# Side-chain replacements in an antibody Fv designed against a halobacterial CGCGG family protein

Target sequence: MQDPVTDERHDNSWSANLEKPEHADDPDVVVAGAKRAVEYTLPGNHVNLVTHGDHGHPEEYLYDVLRDTFGQQIAVDYVEQCGCGGHVSRVHVLGG

Starting Fv: VH: EVTLKESGPALVKPTQTLTLTCTFSGFSVRQMDGGSGWIRQPPGKALEWLANIFRDDKKRYNPSLKNRLTISKDTSKNQVVLTMTNMDPVDTATYYCARHEFISIQVWGQGTMVTVSS VL: DIQMTQSPSSLSASVGDRVTITCLASEDVDIFLAWYQQKPGKAPKLLIYAIYELDSGVPSRFSGSGSGTDYTLTISSLQPEDFATYYCQQTLSSPFTFGGGTKVEIK

A model of the two together, with the target as the first chain:
Amino acid sequence: MQDPVTDERHDNSWSANLEKPEHADDPDVVVAGAKRAVEYTLPGNHVNLVTHGDHGHPEEYLYDVLRDTFGQQIAVDYVEQCGCGGHVSRVHVLGG
Amino acid sequence: EVTLKESGPALVKPTQTLTLTCTFSGFSVRQMDGGSGWIRQPPGKALEWLANIFRDDKKRYNPSLKNRLTISKDTSKNQVVLTMTNMDPVDTATYYCARHEFISIQVWGQGTMVTVSS
Amino acid sequence: DIQMTQSPSSLSASVGDRVTITCLASEDVDIFLAWYQQKPGKAPKLLIYAIYELDSGVPSRFSGSGSGTDYTLTISSLQPEDFATYYCQQTLSSPFTFGGGTKVEIK
């Protein structure tokens, strides 16, 4: 049984750790966690999605799914590979 | 418990190439939880970041030293290796290897003193 | 490059004092800010990651705060074992720079 990436709705900008062991094993778990992180981010805020480098650049497997799910409610930007080697994607939840 | 051990202290002459190894225990360098890197500290001075190597084998180098540094993994020996060319007395420092987990350095090696003198 | 300016460079304090150390980033580093403690002759160790999260085993007298470019490490009641040098580091963007350090000495 997997722990959710967040149990709280965020009325602030925050970062989601998608580099846990369950995320390393299965990129579908990364995608599910990313969707939840965005869903739980209130409009006017952003969430940084920190994903494993092993799954490649998140644009290749993640961004289209997020755009299909949330449409015009979000804007997705790639930021950088952080000190841990994780890819940082910033998802702005528009309309706040 | 994850521990990191740098190769033993070194005396290096100016212009020579330094090679340092960091051996991981309690964790496989092949298995990915983050990144690994090197930091140095000249005696009595601040910490200076040198290089990181990530789980996807991408590398980042301190731009002031980038032409002198090479970082790599040796998964068969469970090591991360730093090579630094054209050593100079100003490079005398304690060199630390480090393990990044998530967004910070979780584990530091004990450090190894590198002295550069004729 | 993101510069990390740490202040003060040194301070003297008594056991029981509240100590505040600041770190100013040249750009917004979001949550990618960590604090390390280094005692003489020893390797640094992690105190705080993600601005305010205490590493396992770190006493609750340590706290972190800040946002954007301004970050603070606070020791609410200084203990004898806290006399050390403290460093901040940003890990958002390479080069992953450290602050210049703050040496906390006993008065």

The target is a CGCGG family rSAM-modified RiPP protein from Halobacteria, or possibly one domain of it. The site centers on strand residue C82 and loop residues G83 and C84, flanked by strands carrying S15, N17, V50, V88 and R90. Binder residues take the prefix H: (heavy) or L: (light), and target residues take none. Numbering is sequential along each chain. All structures and binding outcomes here are computed predictions, not experimental measurements.

## 1. H:G34R

H:G34R leaves predicted binding essentially unchanged. The CDR-H1 glycine only grazes C84, whereas arginine hydrogen-bonds to the E19 backbone. H:R30 gains a salt bridge to D25, but H:R60 loses its hydrogen bond to Q81, so gains and losses may cancel. The starting design remains the running best.

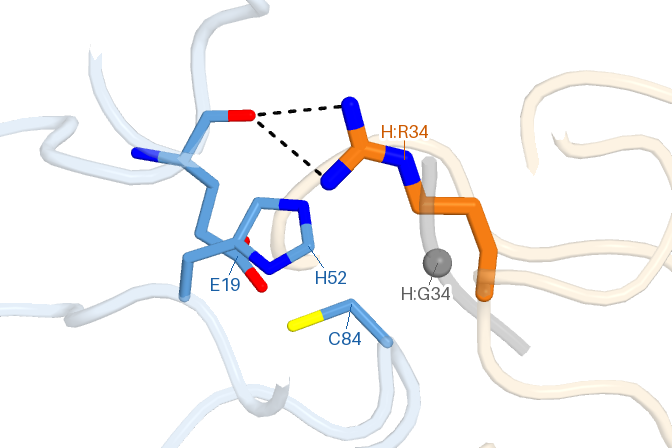
H:G34R near E19, H52 and C84, with the old side chain gray, the new one orange and target residues blue. Each close-up shows one of several predicted models, with close polar atoms joined by dashes; only those that persist from model to model count as bonds in the text.

## 2. H:D33Y and L:L92K

The mutant combining H:D33Y and L:L92K ranks far higher and becomes the running best. The CDR-H1 aspartate has no stable contact, while tyrosine lies against P21 and H52, both plausible partners for a ring. In CDR-L3, lysine trades leucine's glancing contacts for packing against E80 and a backbone hydrogen bond with G83. The pose also shifts, and neither replacement can be credited alone.

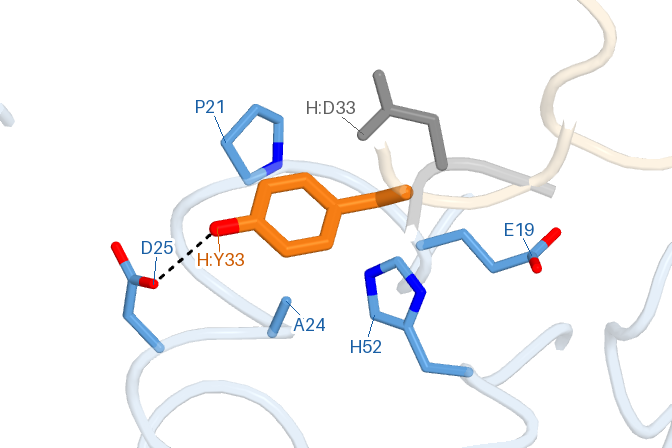
H:D33Y with P21, A24, D25 and H52.

## 3. H:I103L

H:I103L improves predicted binding and is carried forward. At this CDR-H3 position isoleucine contacts C82, and leucine reaches both C82 and V50. Moving the branch point outward probably fits this nonpolar patch better, even though L:K92 loses its backbone bond to G83.

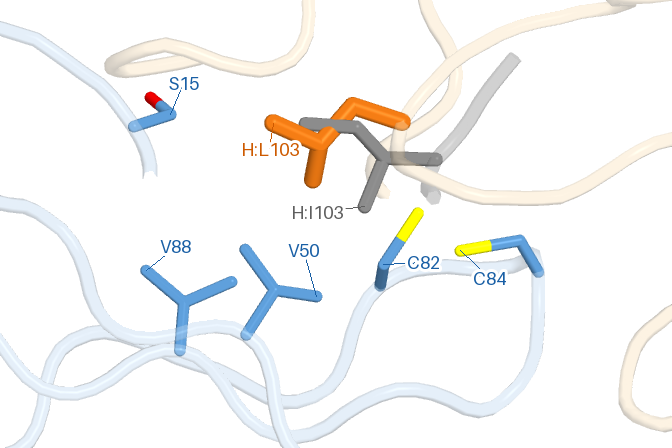
H:I103L with V50, C82 and their neighbors.

## 4. H:F102N and L:F32W

Together, H:F102N and L:F32W greatly underperform in silico and are discarded. In the running best, H:F102 of CDR-H3 covers S15, A16, N17 and V50, and L:F32 of CDR-L1 covers V79, E80, C82 and V88. The mutant cannot be placed reliably, so its contacts are unknown.

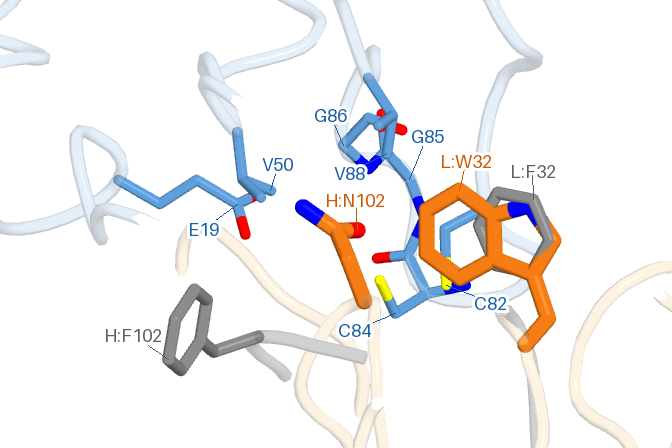
H:F102N and L:F32W laid onto the earlier design's pose, near E19, V50, C82 and V88.

## 5. H:F102N and L:F96T

Paired with L:F96T, H:F102N ranks about level with the running best, which stands. Asparagine exchanges the ring's broad packing for a hydrogen bond to N17 and contact with K20. Threonine in CDR-L3 retains the G83 contact. This tolerance casts suspicion on L:F32W in mutant 4, without isolating it.

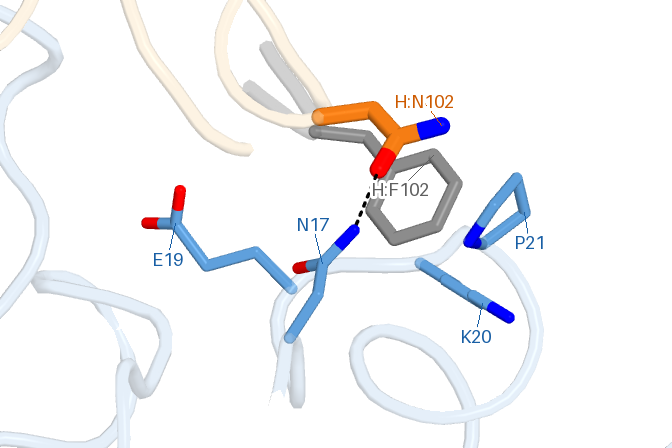
H:F102N near N17, E19 and K20, with the old binder laid onto the new pose.

## 6. L:E53D and L:T91S

L:E53D with L:T91S is computed to be neutral and is not kept. The shorter aspartate in CDR-L2 gives up glutamate's packing against W14 and S15 and its hydrogen bonds to S15. Serine in CDR-L3 preserves the main-chain bond to G83. A new bond from H:N52 to the G83 backbone may offset the loss.

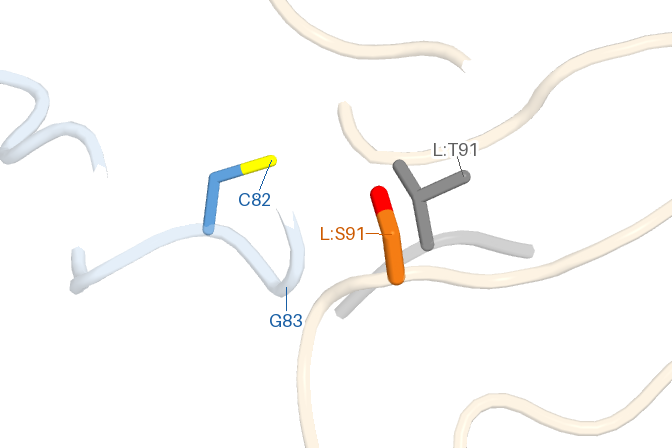
L:T91S beside C82 and G83.

## 7. H:R60T and L:F32G

Predicted binding is sharply reduced by H:R60T with L:F32G, and both are dropped. The CDR-H2 arginine has only a marginal contact with G83 to lose. Glycine, however, removes the ring spanning V79, E80, C82 and V88 and merely brushes E80, making it the likelier cause.

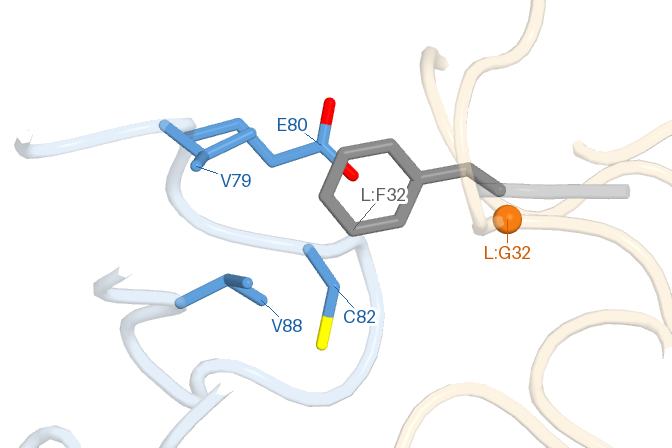
L:F32G with V79, E80, C82 and V88.

## 8. H:F54I and L:Y52Q

H:F54I and L:Y52Q make little difference in silico, leaving the running best in place. Isoleucine loosens the CDR-H2 contact with G83, C84 and G85. In CDR-L2, glutamine hydrogen-bonds to the backbone of S13, a residue that tyrosine only skims. The effects may balance, or both may be small.

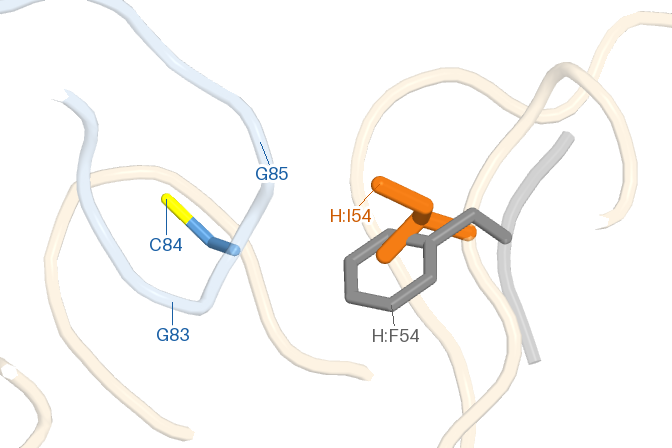
H:F54I with G83, C84 and G85.

## 9. H:G35L

H:G35L is expected neither to help nor to hurt and is not adopted. Leucine in CDR-H1 rests against C84, which glycine scarcely reaches, but H:F54 loses contact with G83 and C84. One side chain seems simply to displace another.

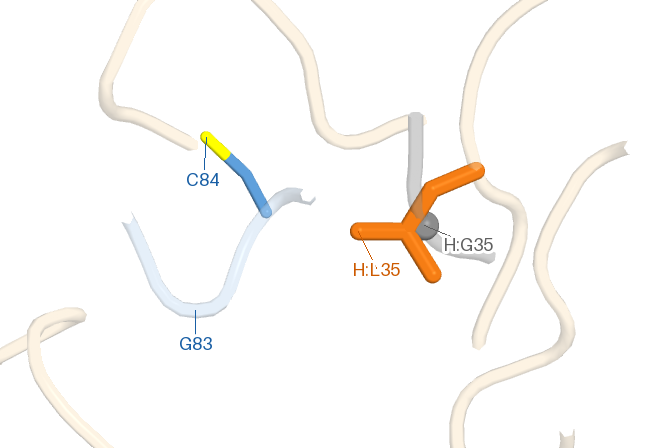
H:G35L beside G83 and C84.

## 10. H:L103V and L:E53Y

The mutant bearing H:L103V and L:E53Y ranks far lower and is set aside. It yields no dependable model of the complex. Valine may be too short to bridge V50 and C82, and tyrosine may fit poorly where glutamate bonds to S15, but the two effects cannot be separated.

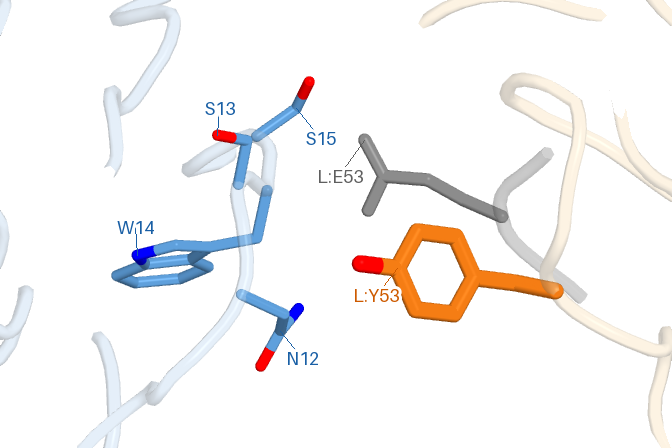
L:E53Y with N12, S13, W14 and S15.

## 11. H:E101A and L:T91I

H:E101A with L:T91I outperforms the running best in silico and takes its place. Isoleucine keeps threonine's backbone bond to G83 and adds nonpolar contact with C82. Alanine in CDR-H3, like the glutamate before it, hardly meets the target, although neighboring H:H100 gains a bond to the C84 backbone. H:N52 also bonds to the G83 backbone. Added packing, removal of a charge, or both could be responsible.

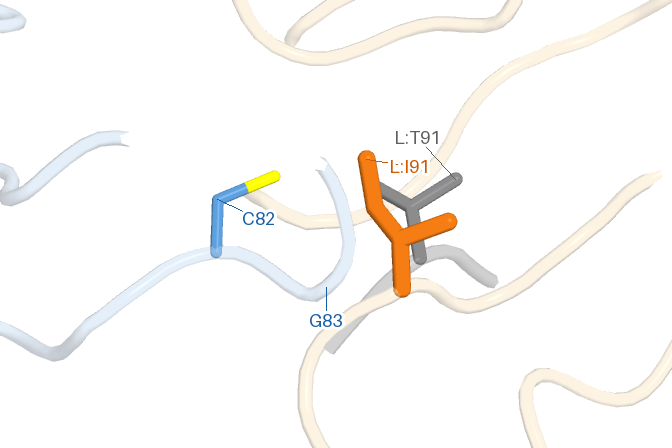
L:T91I beside C82 and G83.

## 12. H:Y33L and H:S104R

With H:Y33L and H:S104R, predicted binding is about the same, and neither is retained. Leucine keeps tyrosine's contacts with P21 and H52, though not A24, suggesting that an aromatic ring is optional here. Arginine in CDR-H3, like serine, only grazes C84.

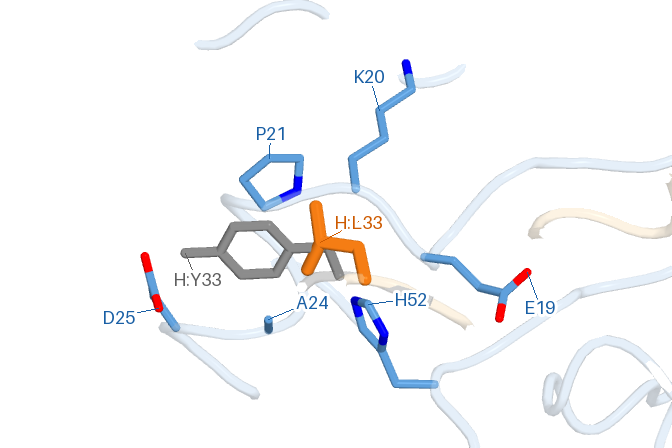
H:Y33L with P21, A24 and H52.

## 13. L:I31L and L:A50I

L:I31L plus L:A50I is computed to be strongly unfavorable and is rejected. The CDR-L1 contact moves from N48 to S15, and the faint CDR-L2 contact moves from S15 to N17. H:H100 and H:F102 lose their hydrogen bonds to C84 and E19, respectively. Altered bulk near S15 may therefore disturb the seating of CDR-H3.

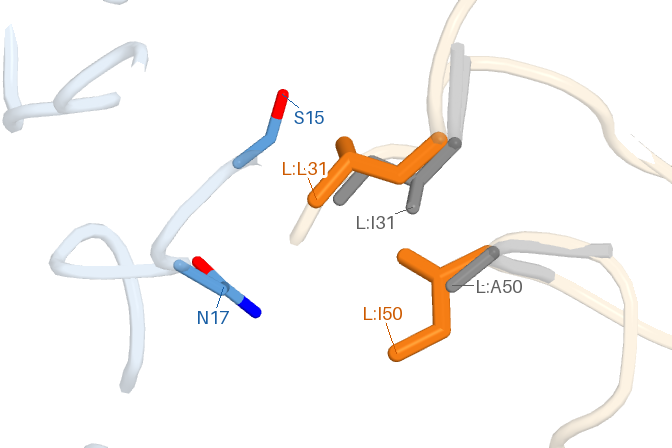
L:I31L and L:A50I near S15 and N17, with the old binder laid onto the new pose.

## 14. H:D56Y and L:F32W

Combining H:D56Y and L:F32W is expected to hurt substantially, so the running best stays. Tyrosine in CDR-H2 still contacts D54, and tryptophan covers the same residues as phenylalanine, so local contacts do not explain the drop. Elsewhere, H:N52 and H:H100 lose their bonds to the G83 and C84 backbone. As in mutant 4, the larger ring is a suspect.

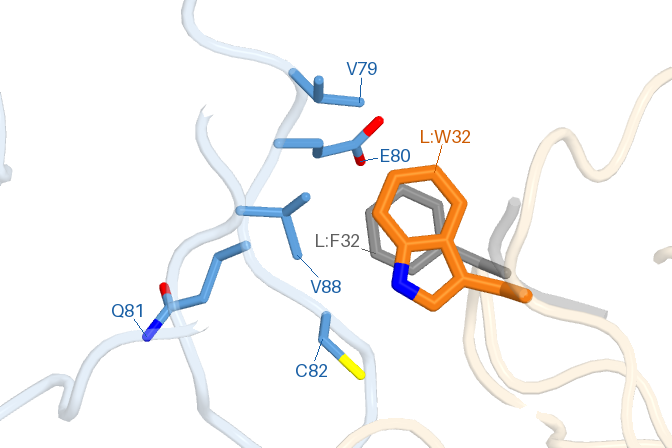
L:F32W with V79, E80, C82 and V88.

## 15. L:D30I

L:D30I reduces predicted binding and is not kept. The CDR-L1 aspartate forms a salt bridge with R90, whereas isoleucine only brushes V79 and E80. Losing the charge pair is the probable cause, and the hydrogen bonds from H:N52 and H:H100 also disappear.

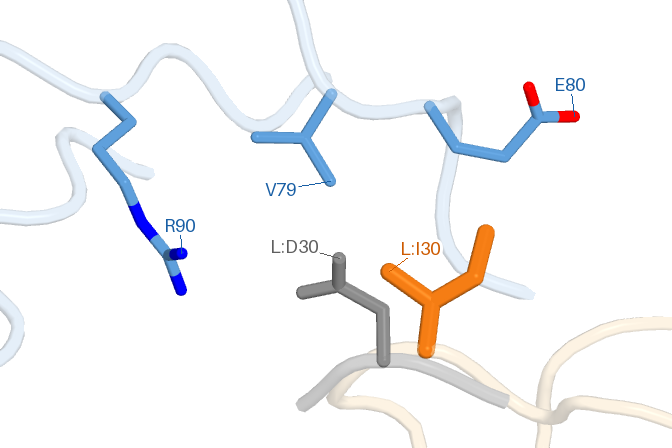
L:D30I with V79, E80 and R90.

## Final design and preferences of the site

The overall best is mutant 11: VH: EVTLKESGPALVKPTQTLTLTCTFSGFSVRQMYGGSGWIRQPPGKALEWLANIFRDDKKRYNPSLKNRLTISKDTSKNQVVLTMTNMDPVDTATYYCARHAFLSIQVWGQGTMVTVSS VL: DIQMTQSPSSLSASVGDRVTITCLASEDVDIFLAWYQQKPGKAPKLLIYAIYELDSGVPSRFSGSGSGTDYTLTISSLQPEDFATYYCQQIKSSPFTFGGGTKVEIK

It carries H:D33Y, H:E101A, H:I103L, L:T91I and L:L92K, ranks far above the start, and has a confidently predicted interface.

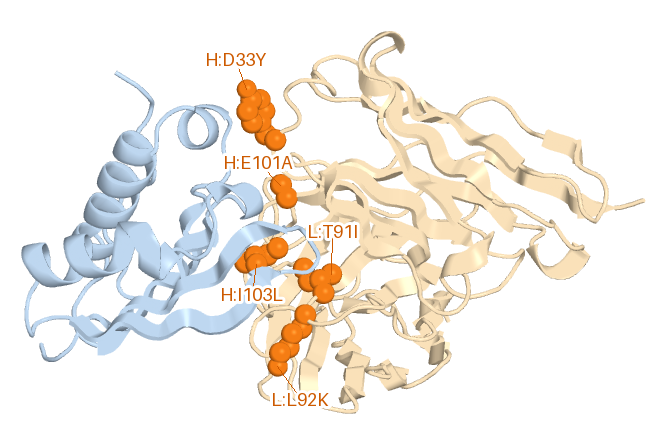
The final complex, with the target pale blue, the binder pale orange and side chains that differ from the start as orange spheres.

The predictions favor nonpolar packing around C82: leucine at H:103, which also reaches V50, phenylalanine at L:32, and isoleucine at L:91 alongside alanine at H:101. They also favor aspartate at L:30 opposite R90, tyrosine or leucine at H:33 against P21 and H52 (with lysine at L:92), and hydrogen bonds to the G83 and C84 backbone. Only the H:103 and L:30 preferences rest on single replacements. H:F54 and H:F102 make broad contacts but appear replaceable in the pairs tried.

The predictions argue against removing the L:30 charge and, less certainly, against glycine or tryptophan at L:32. They also disfavor L:I31L with L:A50I, and H:L103V with L:E53Y.